Point mutations in a minibinder against a MerR family regulator

The starting design is a helical minibinder of 89 residues, set against a MerR family DNA-binding transcriptional regulator from Tsukamurella, or possibly one domain of it. Every structure and binding outcome here comes from prediction, and none from measurement.

Target sequence: MNADTSVIVKPELQMRDLCARTGATPRMIRHYEATGILAPDRGANGYRVFTEDDVRTVSDARCLIEAGLSAAETADLVGIVCGEAPATPEEVESALARIKDRRTVLDARIRELNAARRKLDELRDYVVDNR

Starting binder sequence: MGYYEYLRDVARRLKREALARGDEEAARTFHYLQNKQHLKAVQDPDAEPTDETIDEFRRLAAQGVLSEEIAEAMYRAALEYVRLRREAQ

Computed backbone of the complex, before any changes:
Amino acid sequence: MNADTSVIVKPELQMRDLCARTGATPRMIRHYEATGILAPDRGANGYRVFTEDDVRTVSDARCLIEAGLSAAETADLVGIVCGEAPATPEEVESALARIKDRRTVLDARIRELNAARRKLDELRDYVVDNR
Amino acid sequence: MGYYEYLRDVARRLKREALARGDEEAARTFHYLQNKQHLKAVQDPDAEPTDETIDEFRRLAAQGVLSEEIAEAMYRAALEYVRLRREAQ
């Protein structure tokens, strides 16, 4: 608990804390660093240290990856789409185009899944009718 | 050290300084800059500074993306990198 009102210093988080807060695994976090989604500092002991801003970045990145973006696409967009980071008009336009493209891919996949589901219904009906 | 790695490290230091003085807005902006430079370093680890990339920070201030103070701090860091590279040759 912060009781000192004369100096506000945000706590440094360890890998364990970041993973607990975001649901990410350490392997995911190392991958995010390697692809440019995160840039954690190193503490005096040589281990990665994180901030509250990193919690937001990981949460945003997971949101984008769950929507189907690659890590590289996510690295370009994180902070613009899911946060309040500064962005140029060009970055905003690029992000909007990528979202539109991803929505189109998802719509196609939904159509495929619905077709597969209909085929299973037909198969079930055939099996019932011929037994 | 590459150009974008240098700028990332400067932004990281300035973020720490902003946090120590309680300037959350500046710290958030330097966090963004740190991550942006790191991404560029991952994408182009051998990048050399150009007039365009050095002037980028002032363009961002003119566009209202960065405050003039933050943009000047990063602009000065870019010029310092160039100076240090020249002295090392």

The binder's second helix lies along the target. From it, His31 rests against the target's Asp53, Gln34 and His38 hydrogen-bond to target backbone, and Leu39 and Val42 meet the target's Ala75 and Thr35. On the same helix, Tyr32 and Lys36 reach the target's Glu91, and Gln43 reaches its Asp76. The binder's first helix offers Arg12 and Arg16 to the target's Asp41, while Val65 sits against the target loop from Pro86 to Thr88.

Each variant carries a mutation in the binder and is compared with the template, the best design so far, which is initially the starting design.

His38Gly yields a binder predicted to grip the target less firmly than the template does. The histidine hydrogen-bonds to the backbone of the target's Glu33 and Leu38 and nestles against Gly36 and Ala39. Glycine has no side chain to do this and tends to loosen helices, and the variant cannot be placed reliably on the target.

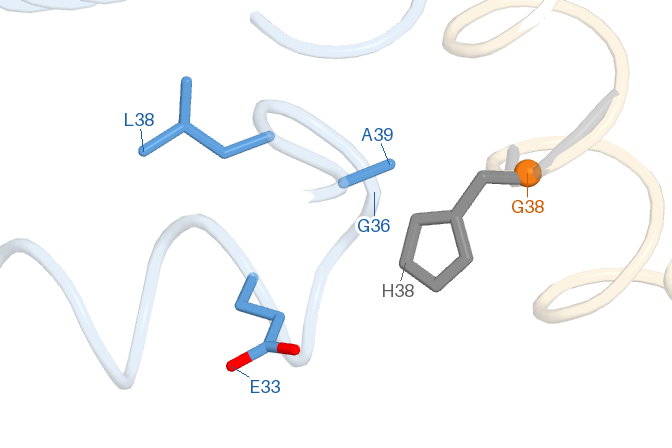
His38Gly, laid onto the template's pose near target Glu33, Gly36, Leu38 and Ala39, with the old side chain gray, the new one orange and target residues blue. Here and below, any dashes link polar atoms that lie close in one sampled model; a bond that most other predictions lack is treated as absent in the text.

With Thr53Gln, the complex is expected to be about as stable as before. Neither side chain makes lasting contact with the target from this site in the third helix. The binder's Tyr32 and Leu39 pick up contacts with the target's Gly79 and Asp76, to no evident benefit.

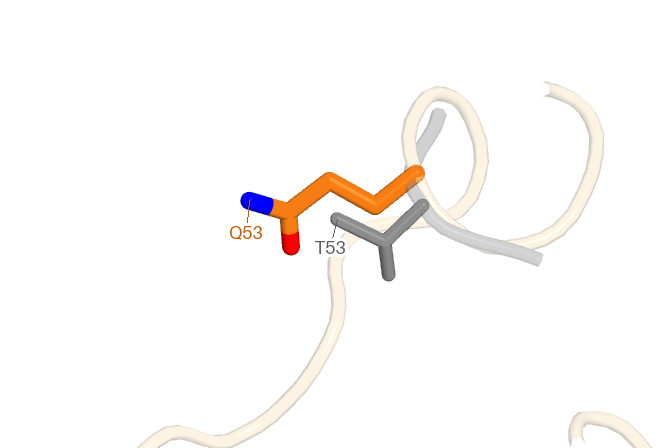
Thr53Gln, with no target residue close enough to draw.

The predicted effect of Glu24Phe is to reduce binding. The glutamate, in the second helix, only grazes the target's Ile8, and the variant has no dependable docked position. So faint a contact does not explain the loss, though a large hydrophobic ring may be ill suited to this peripheral site.

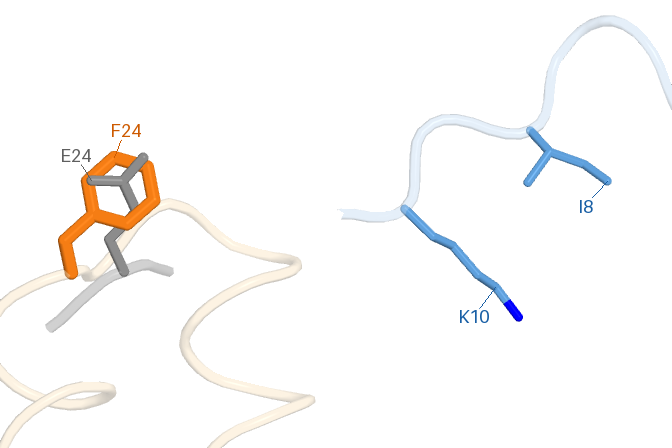
Glu24Phe, with target Ile8 and Lys10.

For Leu19Trp, the prediction is little change in binding. The leucine, in the first helix, leans on the target's Lys10, whereas the tryptophan merely brushes Ile8. The bulkier ring finds no substantial contact, and the leucine's seems dispensable.

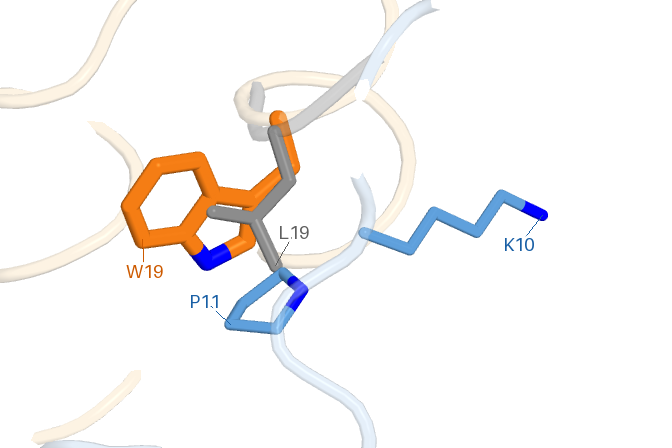
Leu19Trp, with target Lys10 and Pro11.

Val65Ile gives a binder expected to hold the target about as firmly as the template. Both branched side chains reach from a binder loop to the target's Pro86, Ala87 and Thr88. The extra carbon fits but finds no new partner.

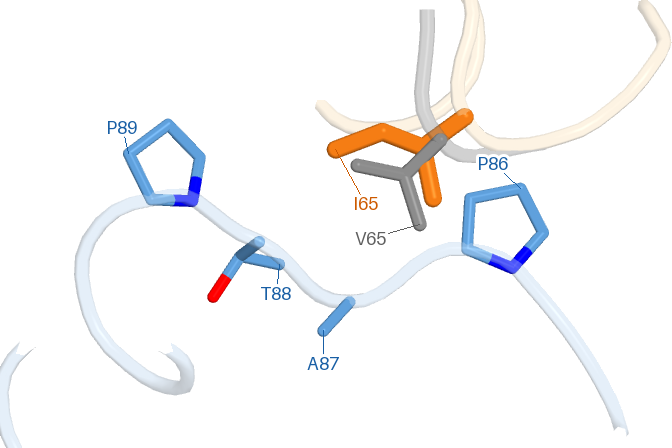
Val65Ile, with target Pro86, Ala87, Thr88 and Pro89.

If the binder acquires Glu24Asp, the modelled complex stays roughly as stable. The shorter acid gives up the faint touch on the target's Ile8, while the binder's Val42 gains contact with the target's Ala34. Since aspartate is tolerated and phenylalanine is not, charge or modest size may matter more here than contact.

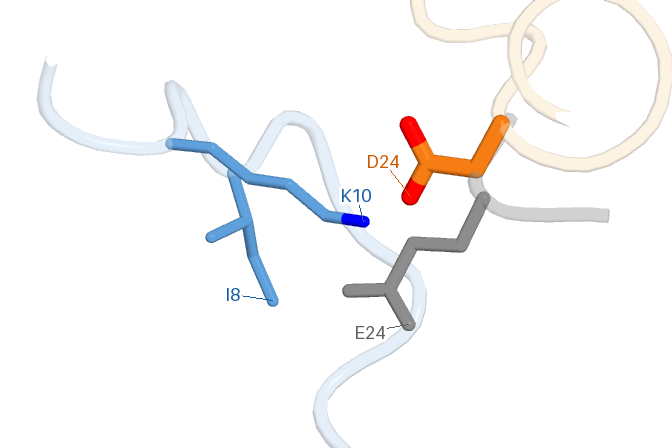
Glu24Asp, with target Ile8 and Lys10.

Val82Arg does essentially nothing to predicted binding. The position lies in the fourth helix, where neither valine nor the long, charged arginine engages the target steadily.

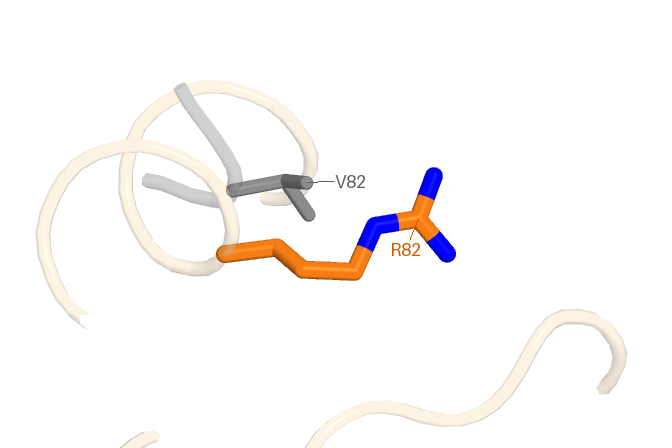
Val82Arg, with no target residue within drawing range.

For Lys36Leu, the computed change in binding is a decrease. The lysine forms a salt bridge from the second helix to the target's Glu91. Leucine cannot pair with a carboxylate, which probably explains why the variant's placement becomes uncertain.

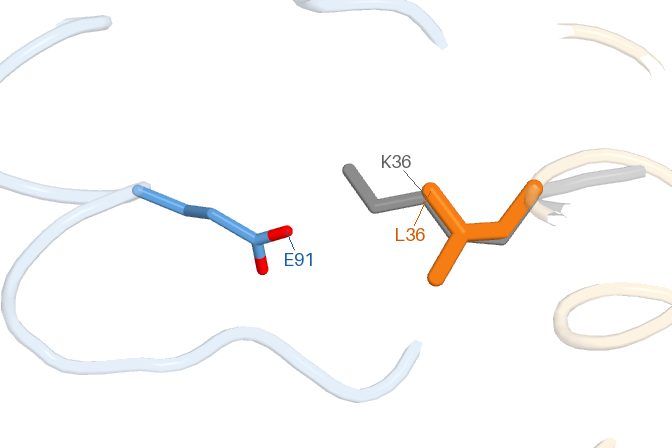
Lys36Leu, laid onto the template's pose beside target Glu91.

Gln63Met yields a binder predicted to grip the target more firmly. The glutamine, in the third helix, only skims the target's Thr88 and Glu90, but methionine settles against Thr88. Its flexible, nonpolar chain plausibly fits the threonine's methyl group better than an amide does. This variant becomes the template.

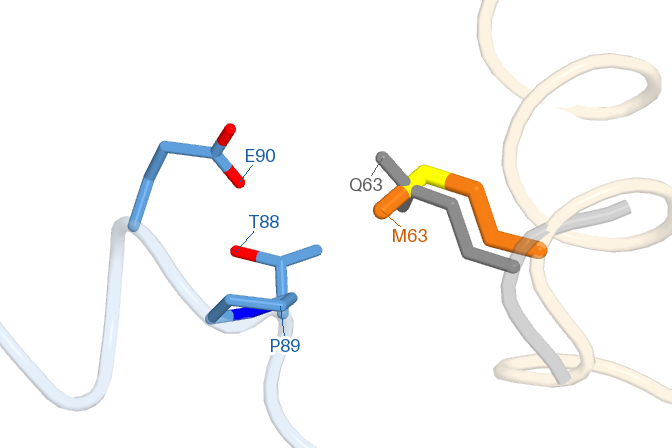
Gln63Met, with target Thr88, Pro89 and Glu90.

With Arg12Gln, the complex is expected to be less stable. The arginine hydrogen-bonds to the backbone of the target's Ala39 and Pro40, and lies against Asp41 in a salt bridge. Shorter, neutral glutamine leaves the binder without a convincing docked arrangement, suggesting that this template depends on those interactions.

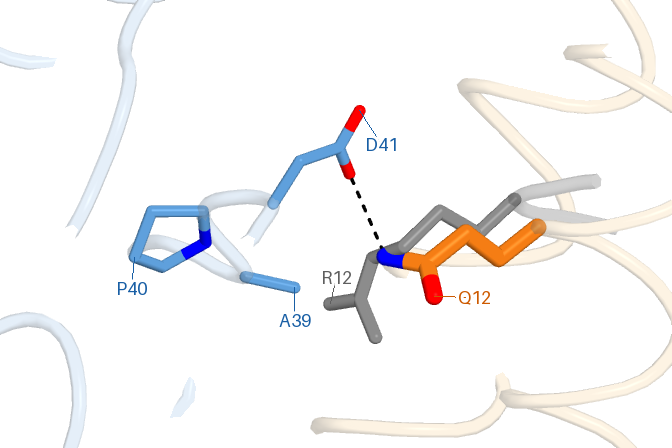
Arg12Gln, with target Ala39, Pro40 and Asp41.

The predicted effect of Gln34Lys is to improve binding. Lysine keeps the hydrogen bond to the backbone of the target's Ala39 and adds a salt bridge to Asp41. Nearby, the binder's Lys15 replaces Arg16 as a partner of Asp41, and Arg12 loses its bond to Ala39. The binder's Tyr32 and Leu39 also gain contact with the target's Pro86 and Gly36. Extra positive charge near the aspartate may help, though these shifts blur the cause. The template is now Gln63Met/Gln34Lys.

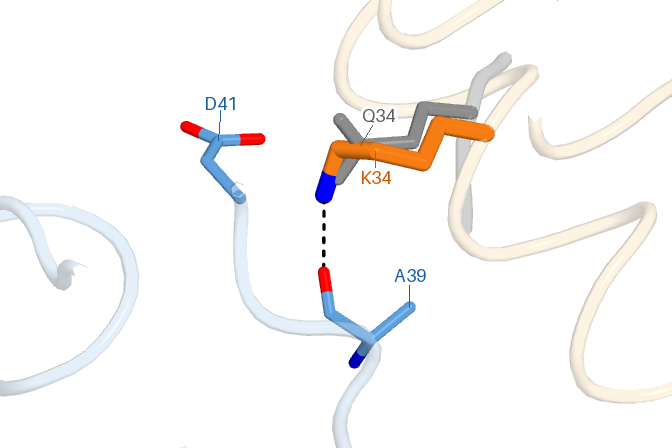
Gln34Lys, with target Ala39 and Asp41.

For His31Tyr, the prediction is a large increase in binding. Histidine simply rests on the target's Asp53. Tyrosine lies against both Asp53 and Asp54, and hydrogen-bonds to the Asp53 backbone, Asp54 and Thr57. Its longer ring, tipped with a hydroxyl, appears well matched to this polar stretch of target helix. The binder's Lys34 loses its salt bridge to the target's Asp41, but the variant is carried forward, making the template Gln63Met/Gln34Lys/His31Tyr.

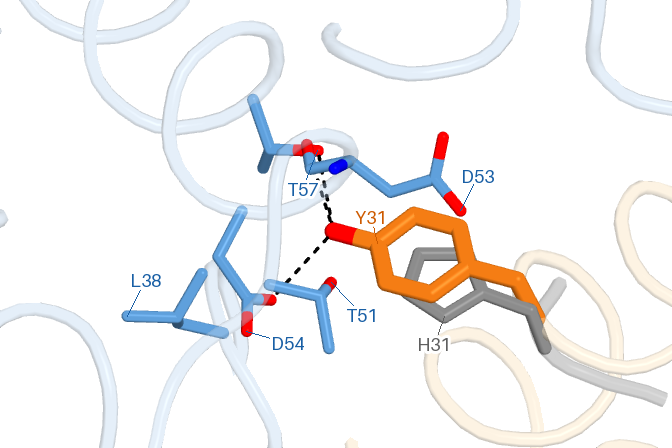
His31Tyr, with target Leu38, Thr51, Asp53, Asp54 and Thr57.

Tyr31Met gives a binder expected to hold the target far less firmly than this template. Methionine retains contact with the target's Asp53 but none of the hydrogen bonds. The binder's Tyr32 and Val65 also lose touch with the target's Gly79 and Thr88. The Lys34 salt bridge returns without making up the loss, which suggests that the tyrosine matters much more.

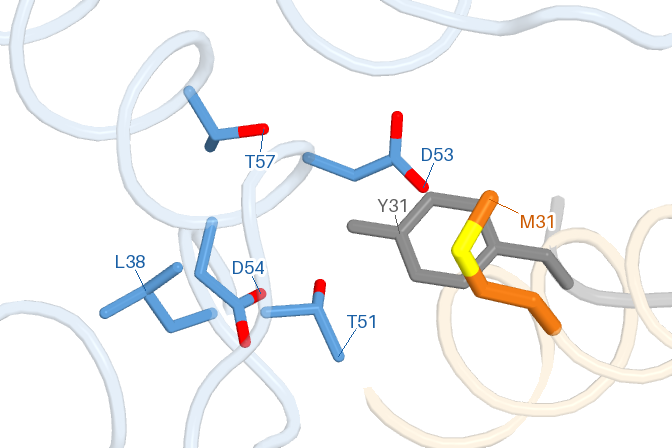
Tyr31Met, with target Leu38, Thr51, Asp53, Asp54 and Thr57.

When Arg12Gln is made in the current template, the modelled complex is about as stable as before. Glutamine gives up the backbone bonds and salt bridge but still touches and hydrogen-bonds to the target's Asp41, where the binder's Arg16 takes over from Lys15. The same mutation was costly earlier. The binder's Tyr31 and Lys34, both added since, may make the arginine less necessary.

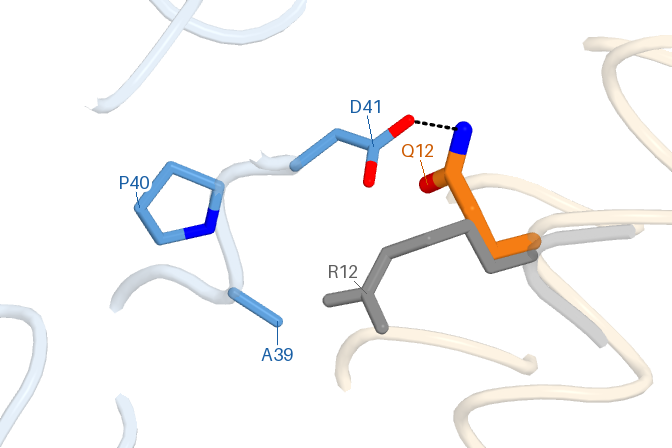
Arg12Gln in the Tyr31 template, with target Ala39, Pro40 and Asp41.

The predicted effect of His38Gly on this template is to reduce binding. Glycine makes no lasting contact, so the bonds to the backbone of the target's Glu33 and Leu38 vanish. The binder's Arg8 reaches the target's Ala39 and Arg16 replaces Lys15 at Asp41, but neither shift appears to compensate. The histidine thus matters in both backgrounds.

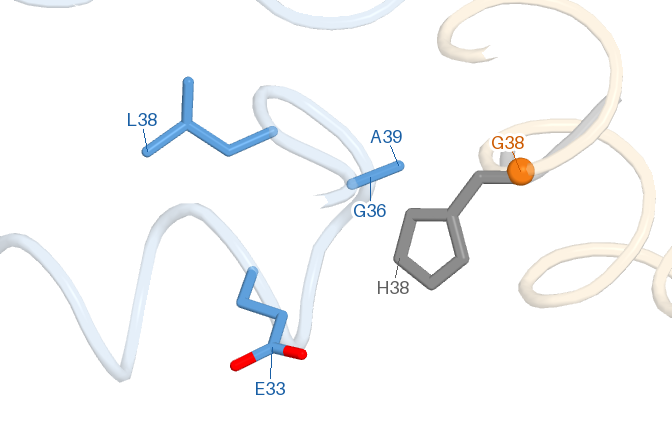
His38Gly in the Tyr31 template, with target Glu33, Gly36, Leu38 and Ala39.

For Tyr31Leu, the computed change in binding is a large decrease. Leucine cannot reproduce the tyrosine's hydrogen bonds to the target's Asp53, Asp54 and Thr57, and no trustworthy docked position emerges. As with methionine, a greasy side chain seems insufficient here, although the roles of ring and hydroxyl remain unseparated.

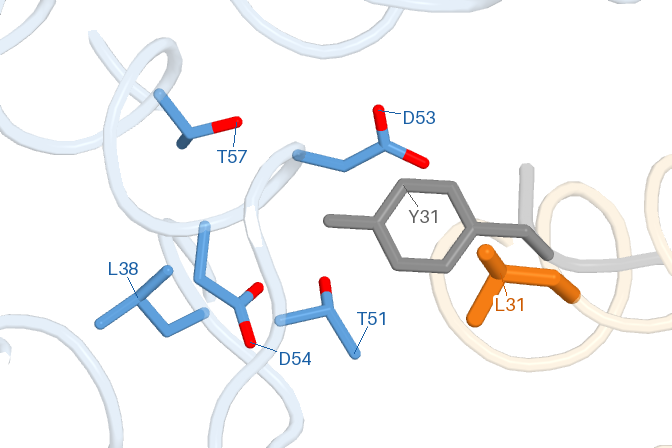
Tyr31Leu, with target Leu38, Thr51, Asp53, Asp54 and Thr57.

The best design overall is His31Tyr/Gln34Lys/Gln63Met, which has a confidently modelled interface and is predicted to bind far better than the starting design.

Final binder sequence: MGYYEYLRDVARRLKREALARGDEEAARTFYYLKNKQHLKAVQDPDAEPTDETIDEFRRLAAMGVLSEEIAEAMYRAALEYVRLRREAQ

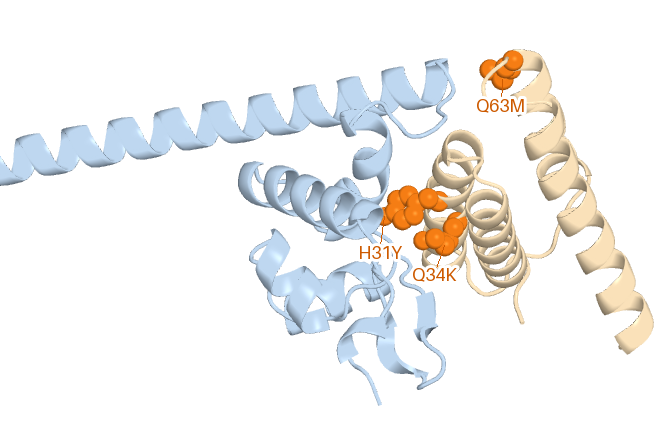
The final complex, with the target pale blue, the binder pale orange and the mutated side chains as orange spheres.

The predictions favor a binder anchored by its second helix. They call for tyrosine at binder position 31 to hydrogen-bond with the target's Asp53, Asp54 and Thr57, histidine at 38 for the backbone of Glu33 and Leu38, and lysine at 36 opposite Glu91. Lysine at 34 is preferred to glutamine near the target's Ala39 and Asp41, though its salt bridge comes and goes. Arginine at 12 serves the same patch and can give way to glutamine once Tyr31 and Lys34 are present.

Along the target loop from Pro86 to Thr88, the models favor nonpolar side chains, with methionine at binder position 63 and valine or isoleucine at 65. The binder's Tyr32, Leu39, Val42 and Gln43 also line the interface but remain untested, while the mutations tried at 19, 53 and 82 make little difference. The predictions argue against methionine or leucine at 31, glycine at 38, leucine at 36 and phenylalanine at 24.